# Editing an antibody Fv against a Gemmataceae BON domain

The starting design was an antibody Fv that could not be placed on its target, a BON domain protein from Gemmataceae, with any confidence. Nothing was measured in a lab: all structures were predicted, and each effect was judged by a computed assessment of the interface.

Target: MSLPELVTQRVADRTSRRVQNLEVEIATGGDRVVLRGRASSYHVKQLAQQGAREALPHARLENAIVVE

Starting design: VH: EVQLQQSGAELVRPGASVKLSCTASGFTITDYFMHWVKQRPEQGLEWIGRINPASGNTRYAPKFQDKATITADTSSNTAYLQLSSLTSEDTAVYYCTRSLTLYSYVMDYWGQGTTLTVSS VL: DIQMTQTTSSLSASLGDRVTISCRASQDISDFLNWYQQKPDGTVKLLIYYAKNLQSGVPSRFSGSGSGTDYSLTISNLEQEDIATYFCQQSLYIPLTFGGGTKVEIK

Computed backbone of the complex, before any changes:
């Protein structure tokens, strides 16, 4: 399981798959993680961030999920 | 060396559909996102969407959601853009481009562009 | 959607000049900003990625700067081959969006 796949799985589990079009990018040599997608609430966006943080506690996280 | 060879110019009538192709050499498209970008005369660039050929998953800009269909054929190393219900607004140059899936939206190589003219 | 603004649509400069092209995002894009060159024949190539990284094979006279919402592309010593239109593109949010372009001409 690749690192982006691991992060994706953890975010999906944490959010009960409520982030639509979830994408995970491991940018610039592995130092940065980007989350993209759409969420219905800031709570779901926060859960996604928690899932990514659990998978990669030391990476710099960019949470680009859009709340609509 | 990396090349993206796009299909030739198209002249089509309003209401028709067209399918543009982009064949890669020097790399395997399953390692990349394949993108399509529209440029109208004297206009900027508009991102249409992209496909991950390894999974078939697509993403589109909202304005192209009902206009464009992006597909890929991994056996021929080719990405496609289909445009439906053509109007004069679809007259443009269309570029294919790639990005590494790990650097999802850095478009490091571009095809030569395909000119589409929609004319009655 | 993130609007990308290049307020200068066209500029003229002399060979050897230092040319700076500005790009502004409607919100913070955290250095997820790329620069592309489109030659008059339509050929497009990547110059700068993640705001400041020079793509392999691109001459060192090109550089990128900025952060947050304000970014710039600089050509330190303008050459004839630099006649082109330059586009910025944000890569943080979907849909990806481009600036309107800045055409560079030689006086």
């Amino acid at each position: 399981m690749s690192l982006p796949e691991l992060v994706t799985q953890r975010v999906a589990d944490r959010t009960s798959r409520r982030v639509q079009n979830l994408e995970v990018e491991i940018a610039t040599g592995g130092d940065r993680v980007v989350l993209r997608g759409r969420a219905s609430s800031y709570h779901v966006k926060q859960l996604a961030q928690q899932g990514a943080r659990e998978a990669l506690p030391h990476a710099r996280l960019e949470n680009a999920i859009v709340v609509e | 060396e990396v090349q993206l060879q796009q299909s030739g110019a198209e002249l089509v009538r309003p209401g028709a559909s067209v399918k543009l192709s982009c064949t890669a050499s020097g790399f395997t498209i399953t390692d990349y996102f394949m993108h399509w970008v529209k440029q109208r005369p004297e206009q900027g660039l508009e991102w249409i969407g992209r496909i991950n050929p390894a999974s078939g998953n697509t993403r589109y800009a909202p304005k192209f959601q009902d206009k464009a269909t992006i597909t890929a054929d991994t056996s021929s190393n080719t990405a496609y853009l289909q445009l439906s219900s053509l109007t004069s607004e679809d007259t443009a140059v269309y570029y294919c481009t790639r990005s590494l899936t790990l650097y999802s939206y850095v478009m490091d190589y571009w095809g030569q562009g395909t000119t589409l003219t929609v004319s009655s | 959607d993130i609007q990308m603004t290049q307020t200068t649509s066209s500029l003229s400069a002399s060979l050897g000049d230092r040319v700076t092209i500005s790009c502004r995002a409607s919100q913070d894009i955290s250095d997820f900003l790329n620069w592309y060159q489109q030659k008059p024949d339509g050929t497009v190539k990547l110059l700068i990625y993640y705001a400041k990284n020079l793509q392999s094979g691109v001459p060192s006279r090109f550089s990128g700067s900025g952060s947050g919402t304000d970014y710039s592309l600089t050509i330190s010593n303008l050459e004839q081959e630099d006649i082109a239109t330059y586009f910025c593109q944000q890569s943080l949010y979907i849909p990806l969006t481009f600036g309107g372009g800045t055409k560079v001409e030689i006086k």

Numbering runs sequentially along each chain, rather than by an antibody scheme. Each trial was made on the parent sequence, meaning the best design up to that point.

## Trial 1: VH Leu102Val and Ser104Asp

With VH Leu102Val and Ser104Asp, binding was predicted to be poorer. These CDR-H3 edits shortened a hydrophobic side chain and added a negative charge. Neither version had a reliable pose, so contacts could not explain the drop.

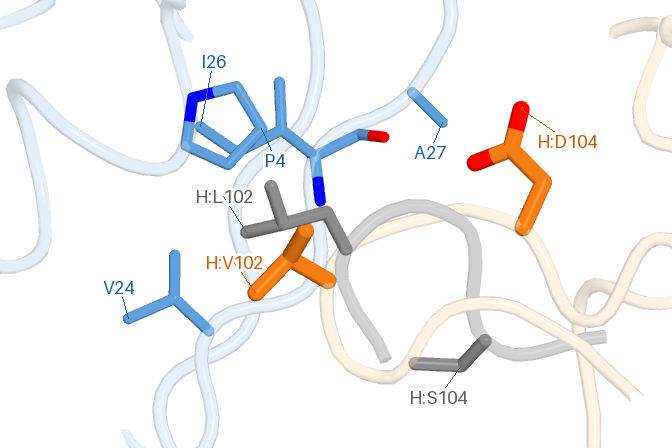
VH Leu102Val and Ser104Asp near target Pro4, Val24, Ile26 and Ala27, with old side chains gray, new ones orange and target residues blue. Only one of the repeated predictions is pictured each time, with dashes for its possible hydrogen bonds; the discussion ignores those that don't recur across predictions.

## Trial 2: VH Tyr105Glu and VL Ser91Ala

VH Tyr105Glu with VL Ser91Ala gave a binder expected to bind more weakly than the parent sequence. A CDR-H3 ring became an acid and CDR-L3 lost a hydroxyl, while the placement stayed uncertain.

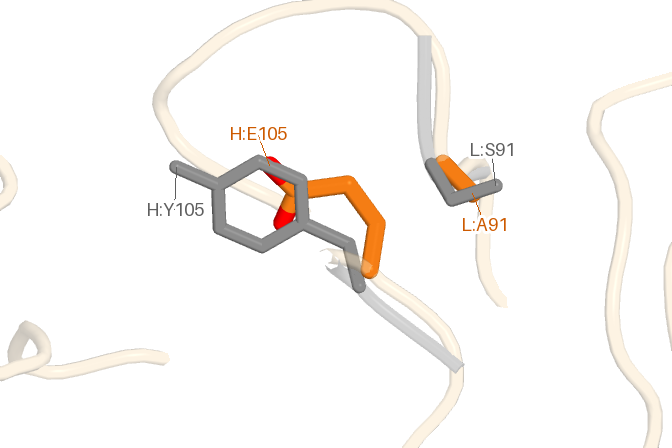
VH Tyr105Glu and VL Ser91Ala, with no target residue close enough to draw.

## Trial 3: VH Arg59Lys and VL Ile94Val

When VH Arg59Lys and VL Ile94Val were introduced, the modelled complex was weaker. Both were conservative, keeping a positive charge in CDR-H2 and a branched hydrophobe in CDR-L3. No trustworthy pose showed why they cost anything.

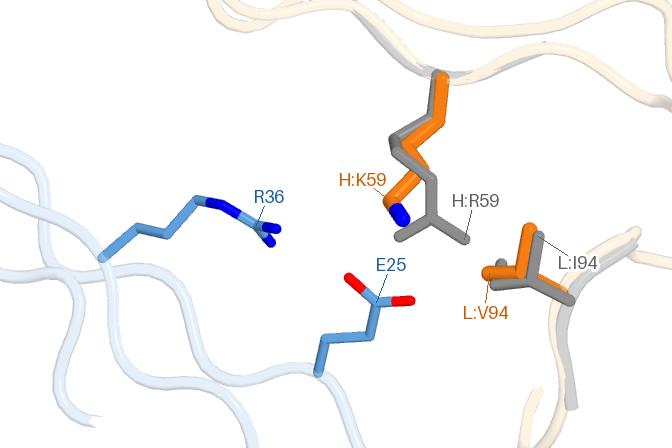
VH Arg59Lys and VL Ile94Val near target Glu25 and Arg36.

## Trial 4: VH Tyr105Arg and VL Tyr50Phe

Making VH Tyr105Arg and VL Tyr50Phe lowered predicted binding. The CDR-H3 ring gave way to a positive charge, and CDR-L2 kept its ring but lost the hydroxyl. The Fv still had no dependable placement.

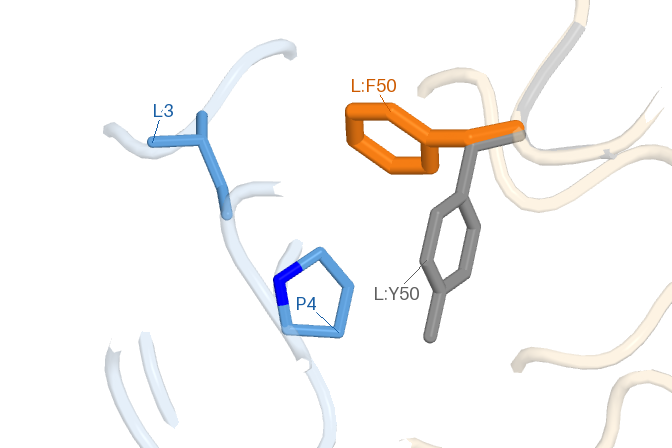
VL Tyr50Phe near target Leu3 and Pro4.

## Trial 5: VH Leu100Lys and Tyr105Phe

The binder with VH Leu100Lys and Tyr105Phe was computed to bind less strongly than the parent sequence. CDR-H3 gained a charge and lost a hydroxyl, again without a clear pose. All the replacements for VH Tyr105 had fared worse, though each came with a second edit.

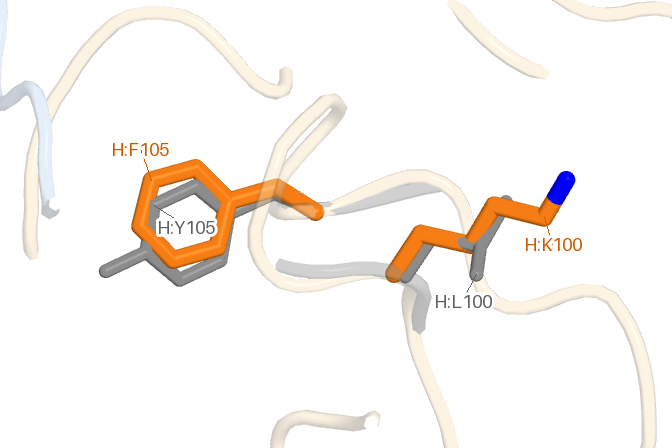
VH Leu100Lys and Tyr105Phe, with no target residue within drawing range.

## Trial 6: VH Arg59Ser and VL Tyr93Ile

Introducing VH Arg59Ser and VL Tyr93Ile weakened the predicted complex. CDR-H2 lost a long cation and CDR-L3 an aromatic ring, but the docking was too uncertain to assign a cause. The starting design remained the parent sequence.

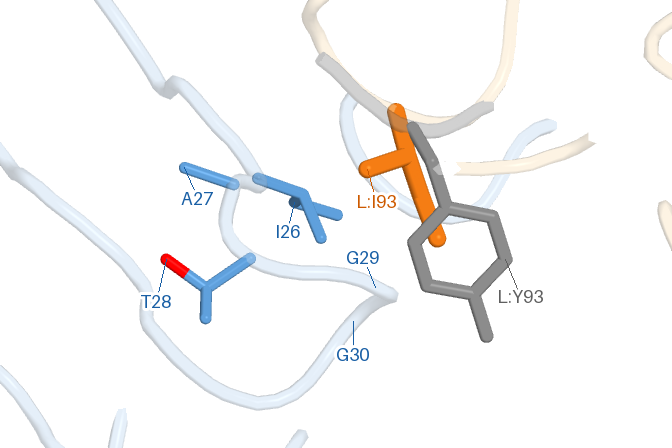
VL Tyr93Ile near target Ile26 through Gly30.

## Trial 7: VH Tyr103Ser and Asp108Gly

With VH Tyr103Ser and Asp108Gly, binding was predicted to be better, and both edits were carried forward. The Fv now had a pose that could be read. In it, VH Ser103 only brushed target Glu25, and VH Gly108 made no consistent contact.

Such sparse contacts did not explain the gain. Removing a bulky ring and an acid may have let CDR-H3 settle beside the acidic strand bearing target Glu23 and Glu25, but neither edit was tested alone.

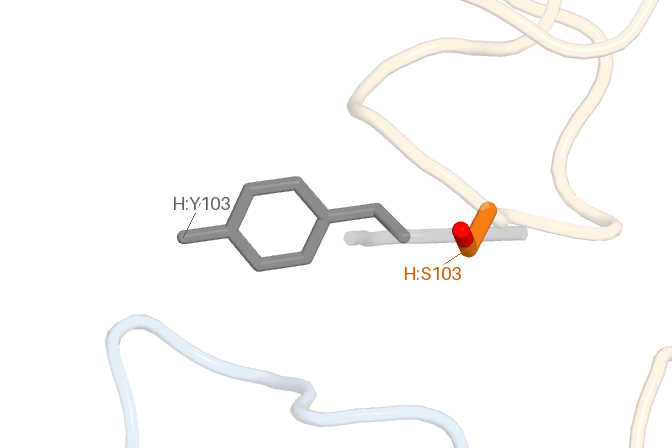
VH Tyr103Ser, with no target residue near enough to show.

## Trial 8: VH Ser99Asn and Ser104Asn

VH Ser99Asn with Ser104Asn gave a binder expected to bind far more strongly, and it became the parent sequence. Where VH Ser104 had only grazed target Glu25, Asn104 lay against it and made a hydrogen bond involving the backbone. VH position 99 had no lasting target contact before or after.

The interface also shifted elsewhere. VL Tyr50 gave up a hydrogen bond to target Glu25 and instead rested against target Arg32 and hydrogen-bonded to it, while VH Arg59 lost its salt bridge to target Glu23. A neutral amide plausibly suited the acidic strand, although VH Asn99 could have helped by shaping the loop.

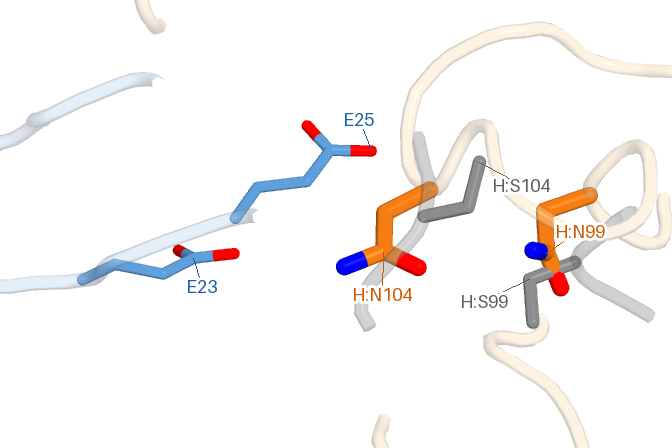
VH Ser99Asn and Ser104Asn with target Glu23 and Glu25.

## Trial 9: VH Arg50Lys and VL Ser91Thr

When VH Arg50Lys and VL Ser91Thr were introduced, the modelled complex was weaker. In CDR-H2, Lys50 kept the salt bridge that Arg50 had made to target Glu23. VL Thr91 likewise kept the backbone hydrogen bond to target Arg36, and VH Arg59 even regained its bridge to target Glu23.

The contacts therefore did not account for the loss. Lysine may have paired less well than arginine's broad guanidinium, or threonine's methyl may have crowded CDR-L3.

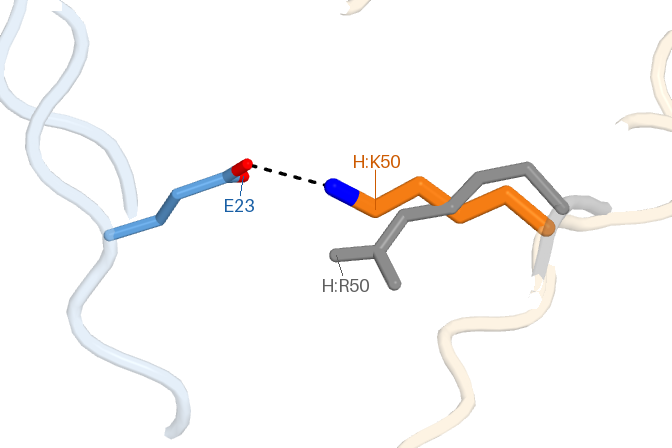
VH Arg50Lys with target Glu23.

## Trial 10: VL Phe32Gln and Ser91Trp

Making VL Phe32Gln and Ser91Trp cut predicted binding sharply. In the parent sequence, Phe32 of CDR-L1 lay across target Arg32, Val34 and Glu62, and VL Ser91 made its backbone bond to target Arg36. The variant could no longer be placed reliably.

A flat ring can cover a valine and the hydrocarbon stems of charged neighbours, which glutamine probably did less well. Tryptophan may also have been too large for the serine's place.

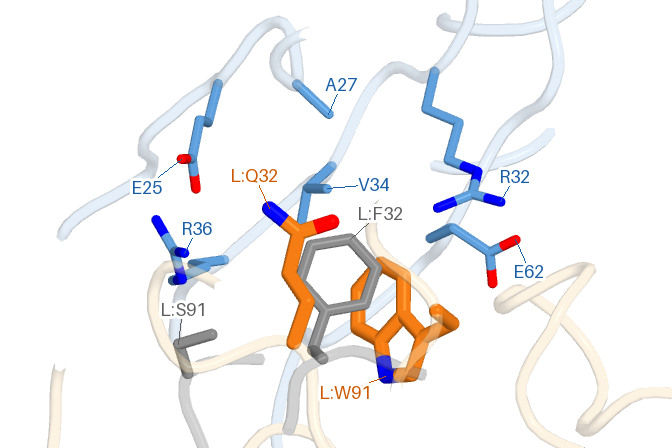
VL Phe32Gln and Ser91Trp with target Glu25, Ala27, Arg32, Val34, Arg36 and Glu62.

## Trial 11: VH Asn104Arg and VL Ser91Tyr

The binder with VH Asn104Arg and VL Ser91Tyr was computed to bind far more weakly than the parent sequence. The earlier pose, with VH Asn104 at target Glu25 and VL Ser91 at target Arg36, gave way to an uncertain one. Arginine beside glutamates looks attractive by charge, but both edits added bulk where backbone bonds required a close approach, so crowding was a plausible cause.

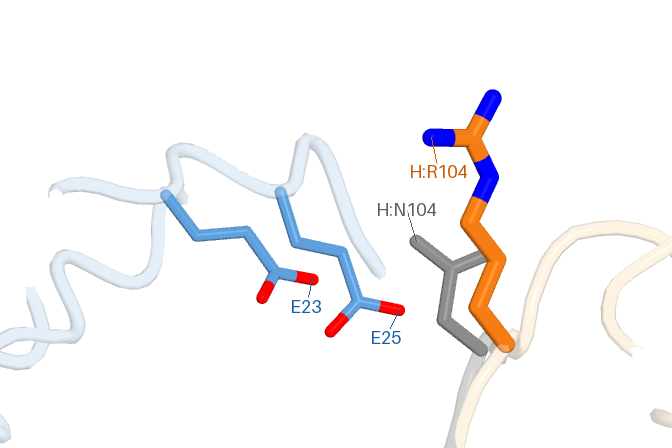
VH Asn104Arg, overlaid on the parent sequence's pose, with target Glu23 and Glu25.

## Trial 12: VH Arg59Leu and VL Tyr50Trp

Introducing VH Arg59Leu and VL Tyr50Trp greatly weakened the predicted complex. The Fv took a different pose. VH Arg59 had rested on target Asn21, whereas Leu59 found no regular partner.

VL Tyr50 had contacted target Thr28 and Arg32, hydrogen-bonding to the latter. Trp50 instead lay along target Thr28, Gly29 and Asp31. The larger ring, which lacks tyrosine's hydroxyl, apparently could not preserve the link to target Arg32.

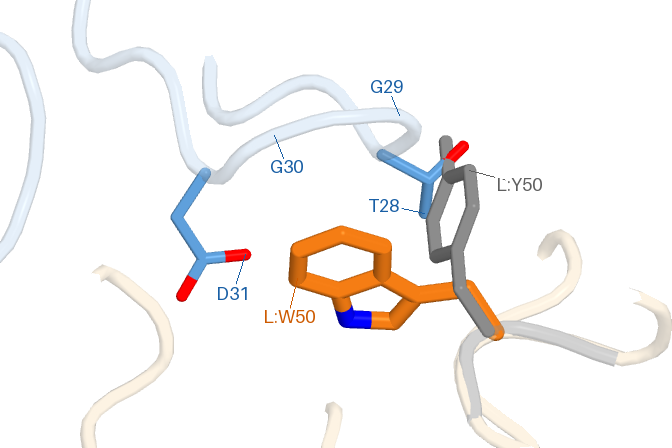
VL Tyr50Trp in the variant's pose, with target Thr28, Gly29, Gly30 and Asp31.

## Trial 13: VL Ser30Asn and Phe32Asn

With VL Ser30Asn and Phe32Asn, binding was predicted to be much poorer. VL Ser30 had made a backbone hydrogen bond to target Arg32 and a hydrogen bond to target Glu62, right beside the patch covered by VL Phe32. With both changed, no convincing pose remained. Asparagines offered polar groups but probably could not replace the ring's cover over target Val34.

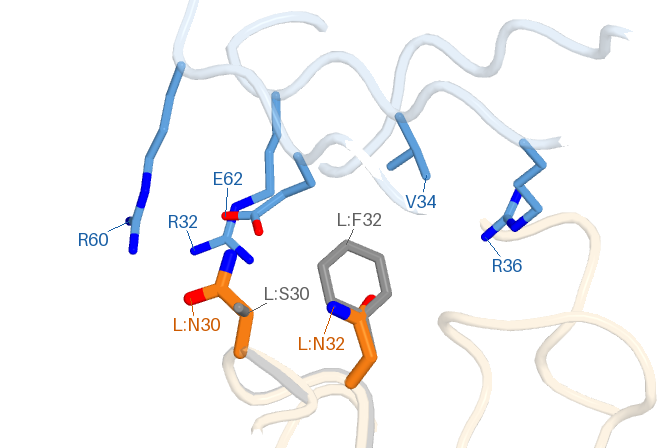
VL Ser30Asn and Phe32Asn, overlaid on the parent sequence's pose, with target Arg32, Val34, Arg36, Arg60 and Glu62.

## Trial 14: VL Phe32Glu and Tyr50Ser

VL Phe32Glu with Tyr50Ser gave a binder expected to bind far more weakly than the parent sequence. Both rings that had met target Arg32 were gone, and the placement became unreliable. Glutamate might have paired with nearby arginines, but it also risked repelling target Glu62. Serine kept a hydroxyl, though probably without tyrosine's reach.

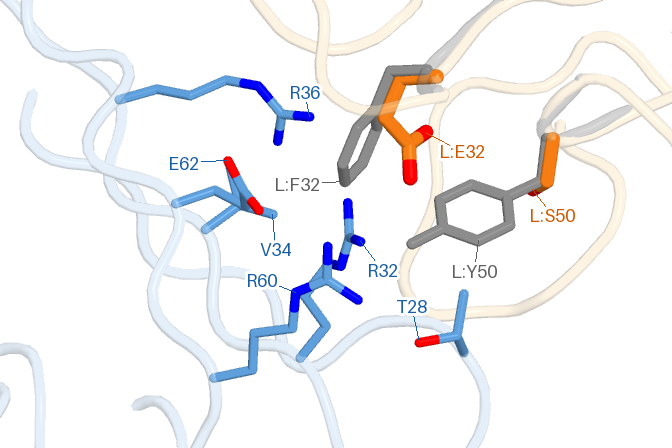
VL Phe32Glu and Tyr50Ser, overlaid on the parent sequence's pose, with target Thr28, Arg32, Val34, Arg36, Arg60 and Glu62.

## Trial 15: VH Arg59Lys and Leu102Phe

When VH Arg59Lys and Leu102Phe were introduced, the modelled complex was much weaker. VH position 59 moved its contact from target Asn21 to Glu23. VH Leu102 had skimmed target Glu25 through Gly29, while Phe102 lightly touched only Glu25 and Thr28.

Although it was not edited, VL Tyr50 lost both its packing and its hydrogen bond with target Arg32. The heavy-chain edits may have nudged the Fv enough to disturb its light-chain hold.

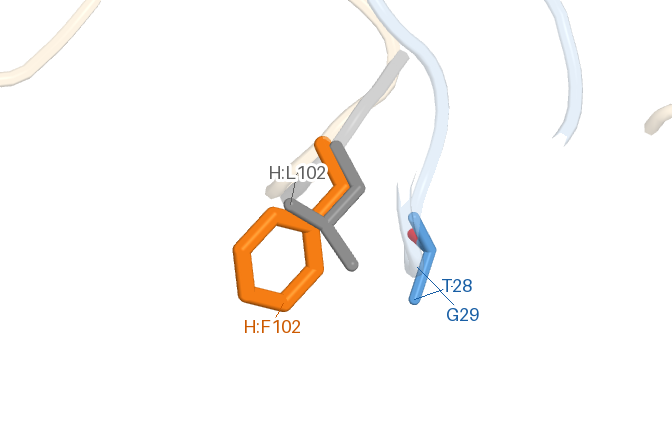
VH Leu102Phe with target Thr28 and Gly29.

## Trial 16: VL Phe32Tyr and Leu92Phe

Making VL Phe32Tyr and Leu92Phe lowered predicted binding steeply. In CDR-L3, Leu92 had made a backbone hydrogen bond to target Arg36 and leaned on target Ala64. The variant had no well-defined pose in which to trace those contacts or the ones from VL position 32. Both side chains had grown, which may have prevented a close fit against the target's strands.

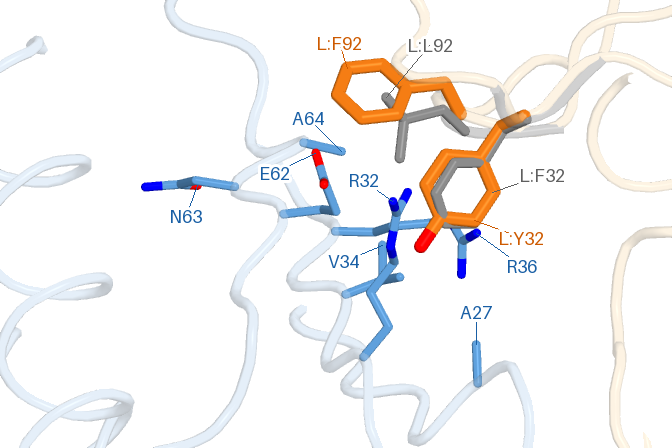
VL Phe32Tyr and Leu92Phe, overlaid on the parent sequence's pose, with target Ala27, Arg32, Val34, Arg36, Glu62, Asn63 and Ala64.

## Trial 17: VL Phe32Tyr and Tyr93Pro

The binder with VL Phe32Tyr and Tyr93Pro was computed to bind far less strongly than the parent sequence. VL Tyr93 had sat against target Ala64, and the variant lacked a dependable pose. Proline could have distorted CDR-L3 next to its bonds with target Arg36. Phe32Tyr had now appeared in two large losses, casting suspicion on the added hydroxyl without isolating it.

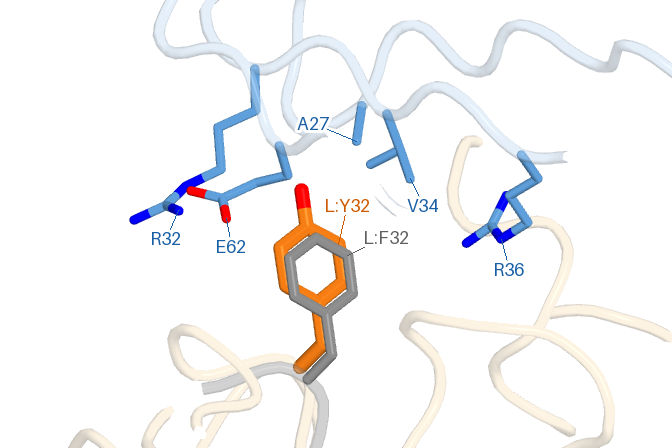
VL Phe32Tyr with target Ala27, Arg32, Val34, Arg36 and Glu62.

## Trial 18: VL Phe32Ile and Tyr93Leu

Introducing VL Phe32Ile and Tyr93Leu made the predicted complex much weaker. VL Leu93 still reached target Ala64, but VL Ile32 touched only target Glu62, leaving the ring's other partners, Arg32 and Val34.

VL Ser30 gained packing against target Glu62, and VL Asp31 formed a salt bridge with target Arg60. Meanwhile, VL Tyr50 lost its hydrogen bond to target Arg32, and VH Arg59 left target Asn21. Hydrophobicity alone seemed insufficient at VL position 32, where the ring's shape probably mattered.

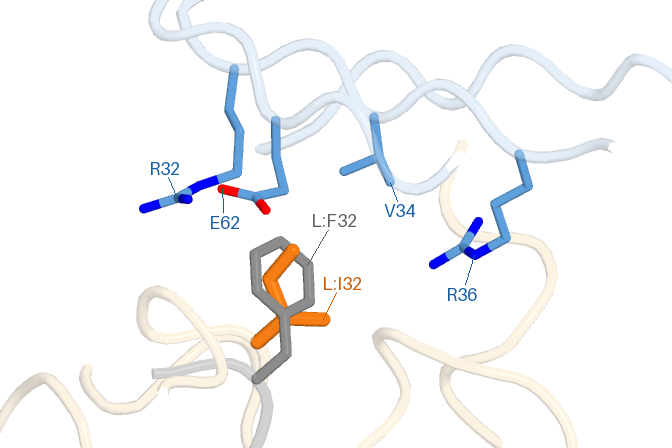
VL Phe32Ile with target Arg32, Val34, Arg36 and Glu62.

## The resulting design

The best design came from trial 8 and carried VH Ser99Asn, Tyr103Ser, Ser104Asn and Asp108Gly, all in CDR-H3. It was predicted to bind far better than the start, with moderate confidence in its interface.

Final design: VH: EVQLQQSGAELVRPGASVKLSCTASGFTITDYFMHWVKQRPEQGLEWIGRINPASGNTRYAPKFQDKATITADTSSNTAYLQLSSLTSEDTAVYYCTRNLTLSNYVMGYWGQGTTLTVSS VL: DIQMTQTTSSLSASLGDRVTISCRASQDISDFLNWYQQKPDGTVKLLIYYAKNLQSGVPSRFSGSGSGTDYSLTISNLEQEDIATYFCQQSLYIPLTFGGGTKVEIK

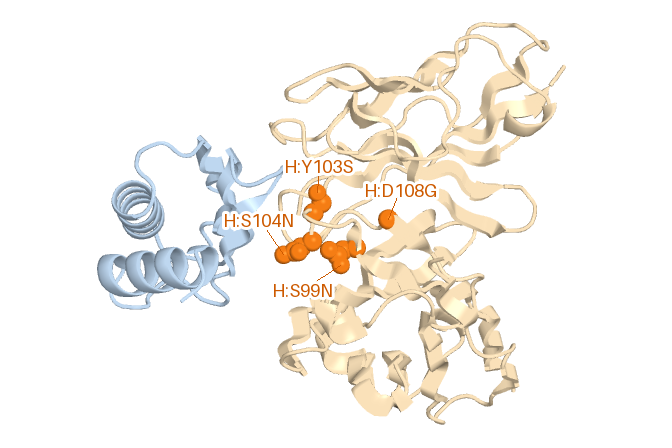
The whole final complex, with the target pale blue, the binder pale orange and side chains that differ from the start as orange spheres.

## What this target wants from a binder

The predictions favored a close fit across the target's strands. On the acidic side, that meant VH Arg50 bridging to target Glu23, neutral VH Asn104 against target Glu25, and VH Tyr105 hydrogen-bonding to target Glu23 while contacting Arg36. VH Arg59 rested on target Asn21 at the edge, and CDR-H3 did better with small residues at VH 103 and 108.

On the light-chain side, they favored a plain aromatic ring at VL 32 over target Arg32, Val34 and Glu62, with VL Tyr50 and Ser30 hydrogen-bonding alongside. Small VL Ser91 and neighbouring Leu92 made backbone bonds to target Arg36, while VL Leu92, Tyr93 and Ile94 covered target Ala64 and Arg36.

The predictions argued against replacing VL Phe32 or Tyr50, enlarging VL Ser91 or Leu92, and putting either charge at VH 104. Extra salt bridges did not guarantee a better modelled complex. Because every trial paired edits, these preferences for individual positions remain inferences.